Engineer: The target is the DUF7668 domain-containing protein from Burkholderia glumae: MTNADIKSAVSEIVSLLAREDFDALDRRGTLAAGSKESLKNFVADYLRGARRLSMPPPSTYDELDVYETPEPQRRRVDFDLWVDGERSDLTAQIYVEEAPSGTVSALLYDIRVL

The starting antibody Fv is: VH: QVQLQESGPGLVKPSETLSLTCTVSGFSLSDYHWHWVRQAPGKGLEWLGVIGYDGGYSYNTPFTSRLTISVDTSKNQFSLKLSSVTAADTAVYYCARGVRHPIDHWGQGTLVTVSS VL: EIVLTQSPDFQSVTPKEKVTITCRASQSGSDRSHWYQQKPDQSPKLLIKHAKTLESGIPSRFSGSGSGTDFTLTINSLEAEDAATYYCQQDYSSKATFGQGTKLEIK

This is the structural model for those sequences.
């Protein structure tokens, strides 16, 4: 699994998050089962009505925080979401996995204040 | 209040494995990132690595072949193993807590001496 | 790999003076730079996070600035208790590194 594969998978999830499109995230199978409403509510509570998630600068994908895991086919990425054009402490935690077939998939596992 | 406490042997023989445990109170391990940092006598700070509650980790490049950081959420502990030690590994070892990336809480440190 | 170089390595200073410590990174880290104070026989203490955000409980005489490769810690009116070693840290790609440290002593 290459850095380019990780970058592509993460940017896809983050783009949907920047539009606050949790329905699309859920339809694509990129959320943990049953997590759509809890993630949506957590983000809404963080934003407190007036603020919006926004697209990060493209350069943020060049220096991703990629962590090793005990499973060699899996990486965890912590990505700080952007709010009204500024980097925030609202962090998306994303698992990126490579299947034996070579297919790369990603799961938005959690959103936390980190 | 947050407390981080390092524990383990203060003396390790060359070529053996240095092993330390950090016991955390006042916070759940699942809320933060957990670091090991060391400081050789009279020298600066050296970041060793970090682990999250899910076992996700990142190590400083020179240590990738010798370093293992582990987490035990049931005991609210995380640990350090550094294999094949030499006198150059003599240092005060700190366990520490980070919020995102900055390290906002530090243990008191424990001196580990590598000597015959 | 990123290397952080602090300047100066050592400075003897008079109380009430303004002190400036710099940290230069070998490559850009945006605002992912932090500053720590370490007094003799003590653990480090976080002063400034994300280049310019003052940590809770830290006196307002401390400030941070910069982005990219060049970062600065400023002590606007030095107190005797500020005699310590200061470290910058930068985070990049899930890793971190520290500068070599700057020791301040009181004249």
């Amino acid at each position: 699994m290459t850095n380019a594969d990780i970058k592509s998978a993460v940017s896809e999830i983050v783009s949907l998050l920047a539009r606050e499109d949790f329905d699309a995230l859920d339809r694509r199978g990129t959320l943990a089962a049953g997590s759509k409403e809890s993630l949506k509510n957590f983000v809404a509570d963080y934003l407190r009505g007036a603020r919006r998630l926004s697209m990060p600068p493209p350069s943020t994908y060049d220096e991703l925080d990629v962590y090793e895991t005990p499973e060699p086919q899996r990486r965890r990425v912590d990505f700080d979401l952007w709010v009204d054009g500024e980097r925030s402490d609202l962090t998306a935690q994303i698992y990126v996995e490579e299947a034996p077939s070579g297919t790369v998939s990603a799961l938005l596992y959690d959103i936390r204040v980190l | 209040q947050v407390q981080l406490q390092e524990s383990g042997p203060g003396l390790v023989k060359p070529s053996e494995t240095l092993s330390l445990t950090c016991t955390v109170s006042g916070f759940s391990l699942s809320d933060y990132h957990w670091h090991w940092v060391r400081q050789a006598p009279g020298k600066g700070l050296e970041w060793l690595g970090v682990i999250g509650y899910d076992g996700g980790y990142s190590y400083n490049t020179p240590f990738t072949s010798r370093l293992t950081i582990s987490v035990d959420t049931s005991k609210n502990q995380f640990s350090l193993k550094l294999s094949s030690v030499t006198a150059a590994d003599t240092a005060v070892y700190y366990c520490a807590r980070g919020v995102r990336h900055p390290i906002d809480h530090w243990g008191q440190g424990t001196l580990v001496t590598v000597s015959s | 790999e990123i290397v952080l170089t602090q300047s100066p390595d050592f400075q003897s200073v008079t109380p009430k003076e303004k002190v400036t410590i710099t940290c230069r990174a070998s490559q850009s880290g945006s605002d992912r730079s932090h500053w720590y104070q370490q007094k003799p026989d003590q653990s480090p203490k976080l002063l400034i996070k994300h280049a310019k955000t003052l940590e809770s409980g830290i006196p307002s005489r401390f400030s941070g600035s910069g982005s990219g490769t060049d970062f600065t810690l400023t002590i606007n009116s030095l107190e005797a208790e500020d005699a310590a070693t200061y470290y910058c840290q930068q985070d990049y790609s899930s890793k971190a590194t520290f500068g070599q440290g700057t020791k301040l002593e009181i004249k």

Analyst: All structures and binding effects here come from computation rather than measurement.

Engineer: Numbering each chain sequentially, what does VH H33Y in CDR-H1 do?

Analyst: Predicted affinity is higher, and this mutant becomes the working design. Histidine hydrogen-bonds to target D78. Tyrosine keeps that bond, adds others to R76 and Q93, and rests against the target's Y67 and L114. Its larger ring and hydroxyl seem to suit this mixed polar and hydrophobic surface.

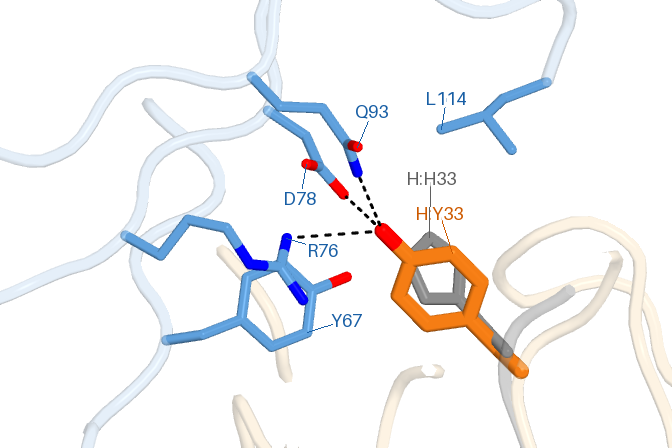
VH H33Y, with the old side chain gray, the new one orange, and target Y67, R76, D78, Q93 and L114 blue. Dashes in these pictures mark polar contacts in a single prediction; only those that persist from model to model count as bonds in the text.

Engineer: What about VH S58T in CDR-H2 with VH H101V in CDR-H3?

Analyst: Predicted affinity is about the same, so neither is kept. Threonine only grazes target Y67, where serine sits snugly, and valine gives up histidine's marginal contacts with target D65 and Y67.

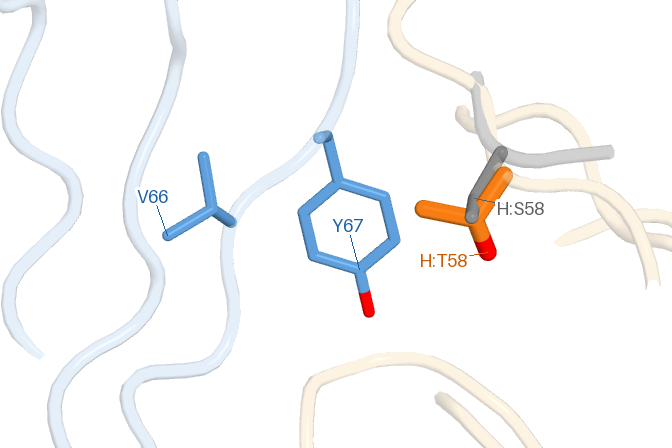
VH S58T beside target V66 and Y67.

Engineer: And VL R32K in CDR-L1?

Analyst: The predicted effect is neutral, and arginine stays. Lysine loses the salt bridge to target D65 and remains near the like charge of target R87. That bridge may contribute little overall.

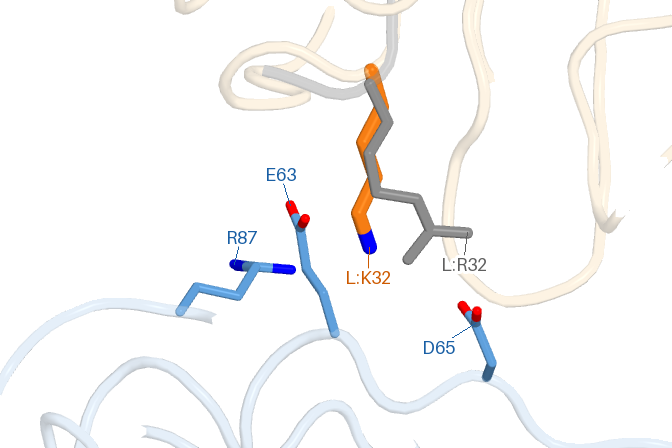
VL R32K with target E63, D65 and R87.

Engineer: How do VH Y33F and VH Y53F fare together?

Analyst: The calculation has no clear preference, so the working design stands. VH F33 still lies against target Y67 and L114 but cannot make tyrosine's hydrogen bonds. Either ring at VH 53, in CDR-H2, hardly reaches the target. This suggests that the ring at VH 33 matters more than its hydroxyl.

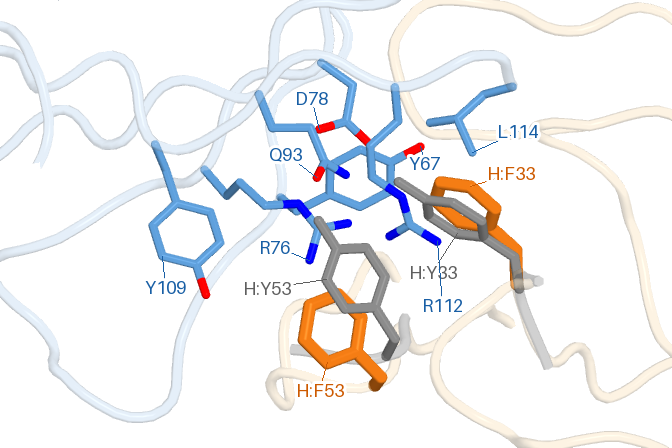
VH Y33F and Y53F with target Y67, D78, R112 and L114.

Engineer: What happens with VH D54R and VH Y57Q, both in CDR-H2?

Analyst: This mutant is expected to be a much weaker binder. Aspartate forms a salt bridge with target R76 and a hydrogen bond with Y95. Arginine loses both and leans on target Y109 instead. Glutamine preserves the backbone hydrogen bond to target E68 but loses contact with T69. Reversing the charge beside R76 is a plausible cause, though it is not isolated.

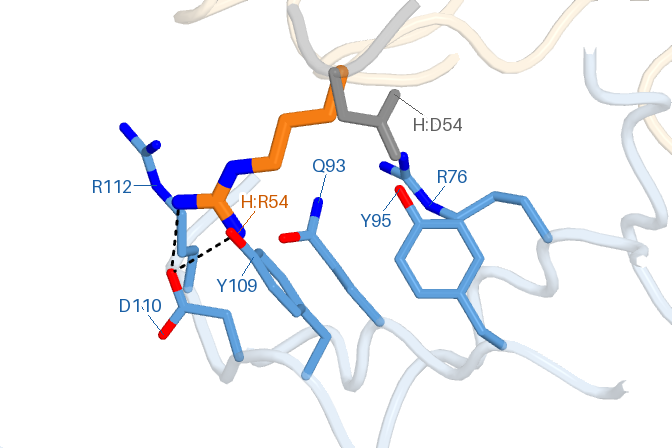
VH D54R among target R76, Y95, Y109 and R112.

Engineer: Suppose VH Y33V is paired with VL D31K in CDR-L1?

Analyst: Predicted affinity is lower. Valine has no lasting contact with the target, so tyrosine's packing and hydrogen bonds disappear. The VL substitution trades a salt bridge with target R87 for one with D65 and adds a hydrogen bond to the target's E63 backbone. Those gains may be too little to replace the ring.

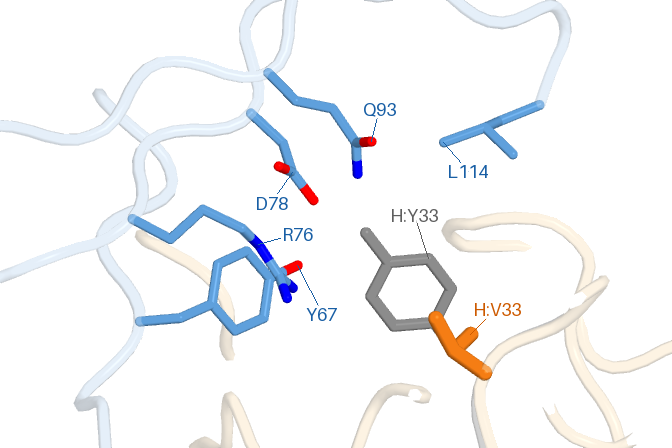
VH Y33V with target Y67, R76, D78, Q93 and L114.

Engineer: And VH Y33V with VH Y57M?

Analyst: The calculation strongly disfavors it. Valine again fails to engage the target. Methionine retains the backbone bond and packing with target E68 but lets go of T69. The missing ring at VH 33 is again a suspect, although methionine may add to the cost.

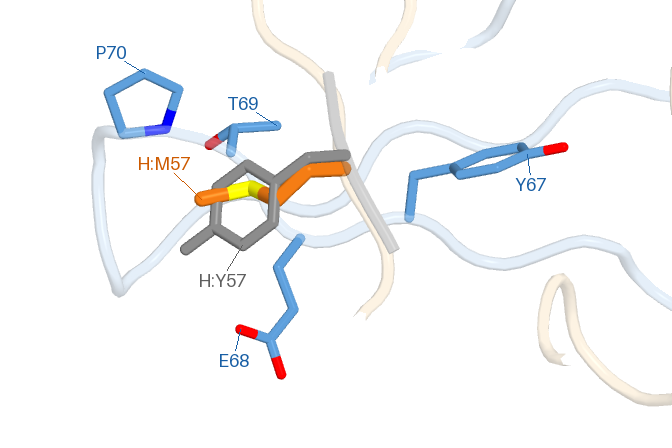
VH Y57M alongside target Y67, E68, T69 and P70.

Engineer: What of VH Y57I with VL S94N in CDR-L3?

Analyst: The predicted effect is negative. Isoleucine holds the backbone bond to target E68 without tyrosine's packing against E68 and T69. Asparagine keeps serine's contacts with target D65, Y67 and the V66 backbone, and adds packing against V66. Meanwhile, VH Y33 loses its packing with target Y67 and L114, so the cost may be partly indirect.

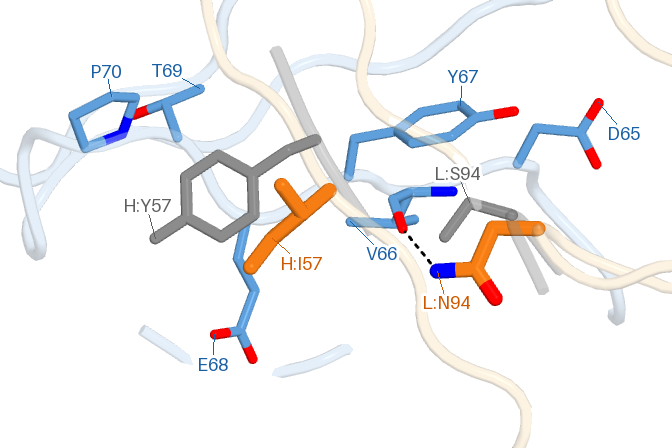
VL S94N and VH Y57I along target residues D65 to P70.

Engineer: How about VH Y57G with VH R100V in CDR-H3?

Analyst: Predicted affinity is far lower. Arginine forms salt bridges with target D65, D78 and D80, whereas valine offers only a hydrophobic contact with L114. Glycine retains just the backbone bond to target E68. Leaving the acidic cluster without that arginine is probably costly, though glycine could also loosen CDR-H2.

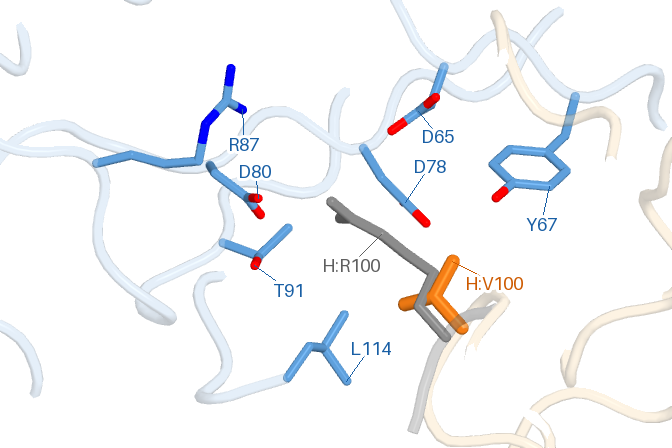
VH R100V with target D65, D78, D80 and L114.

Engineer: What does VH Y33N do alongside VL S94N?

Analyst: A much weaker binder is expected. VH N33 merely brushes target Y67 and R76, replacing tyrosine's broad contact, and VH R100 loses its bridge to target D78. VL N94 behaves as before. This fits a preference for a large ring at VH 33, without clearing the VL substitution.

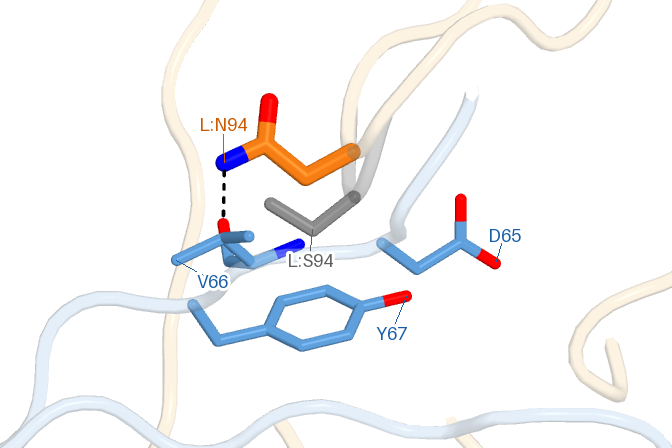
VL S94N beside target D65, V66 and Y67.

Engineer: And VH G52L with VH Y57T, both in CDR-H2?

Analyst: The calculation favors this mutant, which becomes the working design. Glycine scarcely meets target R76, while leucine settles against both R76 and Y67. Threonine sheds tyrosine's packing but keeps the backbone bond to target E68. VH V50 gains contact with target Y67, and VH R100 with T91 and the D78 backbone, although VH Y33 loses its bonds to R76 and Q93. Filling the space beside glycine may outweigh the losses, but neither substitution can take sole credit.

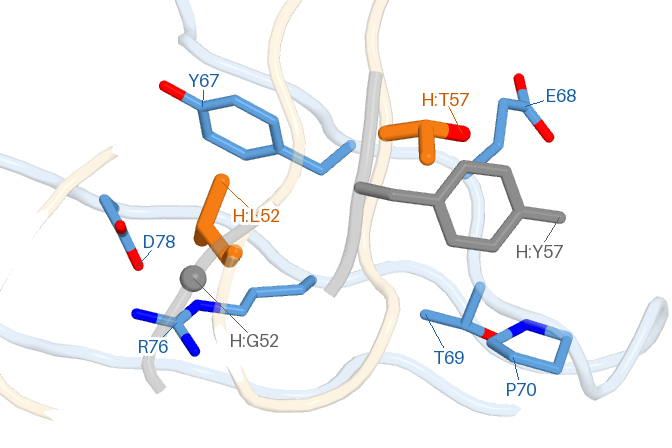
VH G52L and Y57T with target Y67, E68, T69 and R76.

Engineer: What if VH T57Y is combined with VL S94F?

Analyst: The predicted effect is strongly negative. Tyrosine regains its packing against target E68 and T69. Phenylalanine contacts only target Y67, losing serine's hydrogen bonds with D65 and V66. Since tyrosine at VH 57 is tolerated in earlier designs, bulk at VL 94 looks the likelier problem.

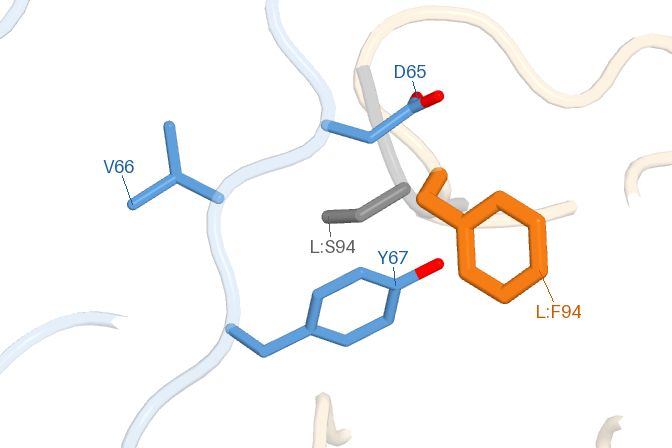
VL S94F next to target D65, V66 and Y67.

Engineer: How do VH Y53E and VH G56S in CDR-H2 fare?

Analyst: This mutant is expected to be a stronger binder and is the new working design. Tyrosine only skims the target, whereas glutamate forms salt bridges with its R76 and R112. Serine fits against target T69 and R76, where glycine offers only faint contacts with Y67 and E68. VH Y33 loses contact with target L114. Matching charge and closer packing could both contribute.

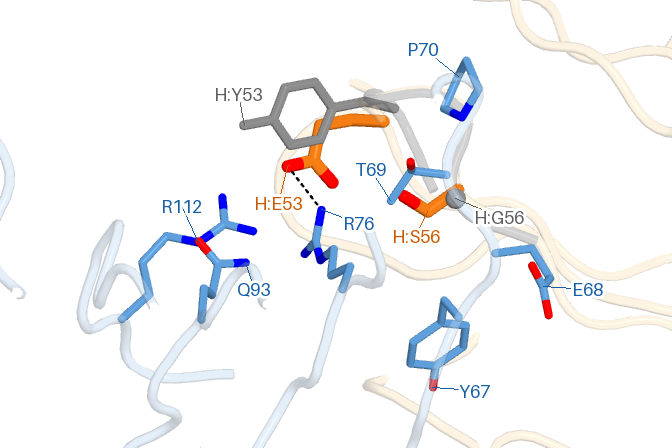
VH Y53E and G56S with target T69, R76 and R112.

Engineer: What about VH S56L with VL S94K?

Analyst: Predicted affinity is much lower. The serines contact target T69 and R76 from VH, and D65 through Y67 from VL. The mutant cannot be placed reliably on the target, so there are no trustworthy new contacts to explain the drop.

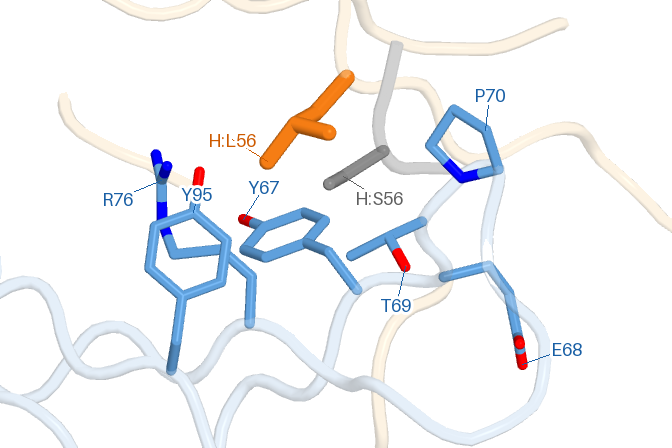
VH S56L with target Y67, T69, R76 and Y95.

Engineer: And VL S93A with VL S94A in CDR-L3?

Analyst: Predicted affinity is essentially unchanged, and both serines stay. Either residue at VL 93 sits at the fringe of target E63 through D65. VL A94 loses the bond to the target's V66 backbone but keeps its own backbone bond to D65 and its fit against D65 and Y67. Small size appears more important here than the hydroxyl.

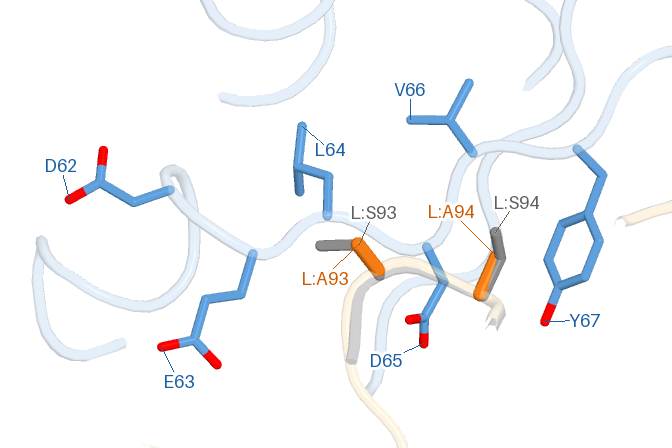
VL S93A and S94A along target residues D62 to Y67.

Engineer: What comes of VH Y33V with VH S56V?

Analyst: It is heavily disfavored by the calculation and is not kept. VH V33 loses tyrosine's hydrogen bond to target D78 and finds no stable replacement. VH V56 adds target Y67 to serine's contacts, but VH L52 and D54 no longer nestle against target R76. Both the missing ring and a disturbed CDR-H2 may be responsible.

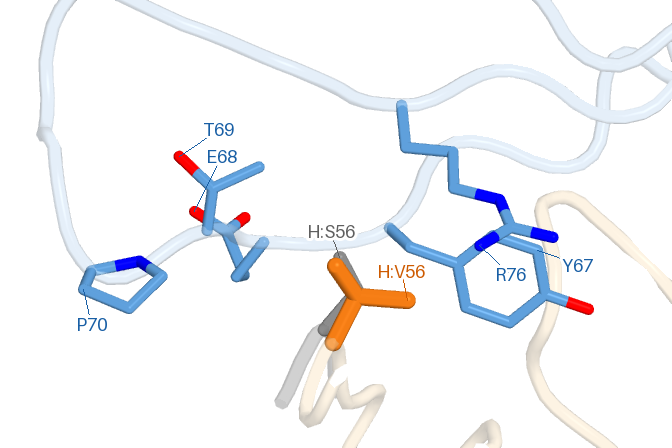
VH S56V near target Y67, T69 and R76.

Engineer: Which design is best overall?

Analyst: It carries VH H33Y, G52L, Y53E, G56S and Y57T, with VL unchanged. Its predicted affinity is far higher than the starting design's, and its interface is modelled with confidence: VH: QVQLQESGPGLVKPSETLSLTCTVSGFSLSDYYWHWVRQAPGKGLEWLGVILEDGSTSYNTPFTSRLTISVDTSKNQFSLKLSSVTAADTAVYYCARGVRHPIDHWGQGTLVTVSS VL: EIVLTQSPDFQSVTPKEKVTITCRASQSGSDRSHWYQQKPDQSPKLLIKHAKTLESGIPSRFSGSGSGTDFTLTINSLEAEDAATYYCQQDYSSKATFGQGTKLEIK

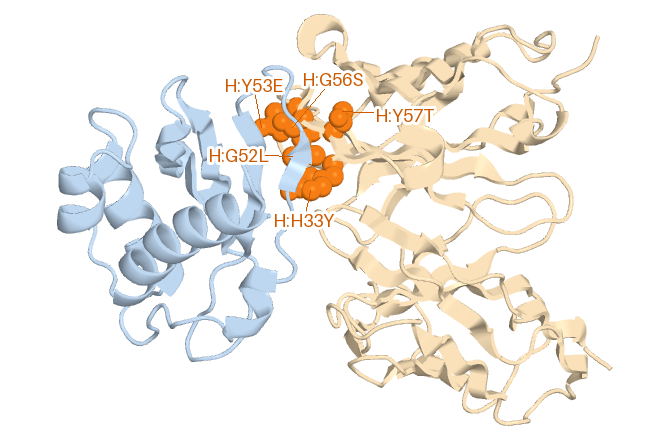
The final complex, with the target pale blue, the binder pale orange and the substituted side chains as orange spheres.

Engineer: So what does this target want from a binder?

Analyst: The predictions favor a large aromatic residue at VH 33, facing the target strands that carry Y67 and D78. They also favor complementary charges: acids at VH 31, 53 and 54 for target R76 and R112, and arginine at VH 100 for the patch around D65 and D80. In CDR-H2, the favored combination includes leucine at VH 52 against target Y67 and R76, serine at VH 56, and threonine at VH 57, whose backbone pairs with target E68. VL 94 does best small, as serine or alanine.

The calculation disfavors mutants with valine or asparagine at VH 33, a positive charge at VH 54, valine at VH 100, or larger side chains at VH 56 or VL 94. Each of those warnings comes from paired substitutions, so the blame on any one position remains an inference.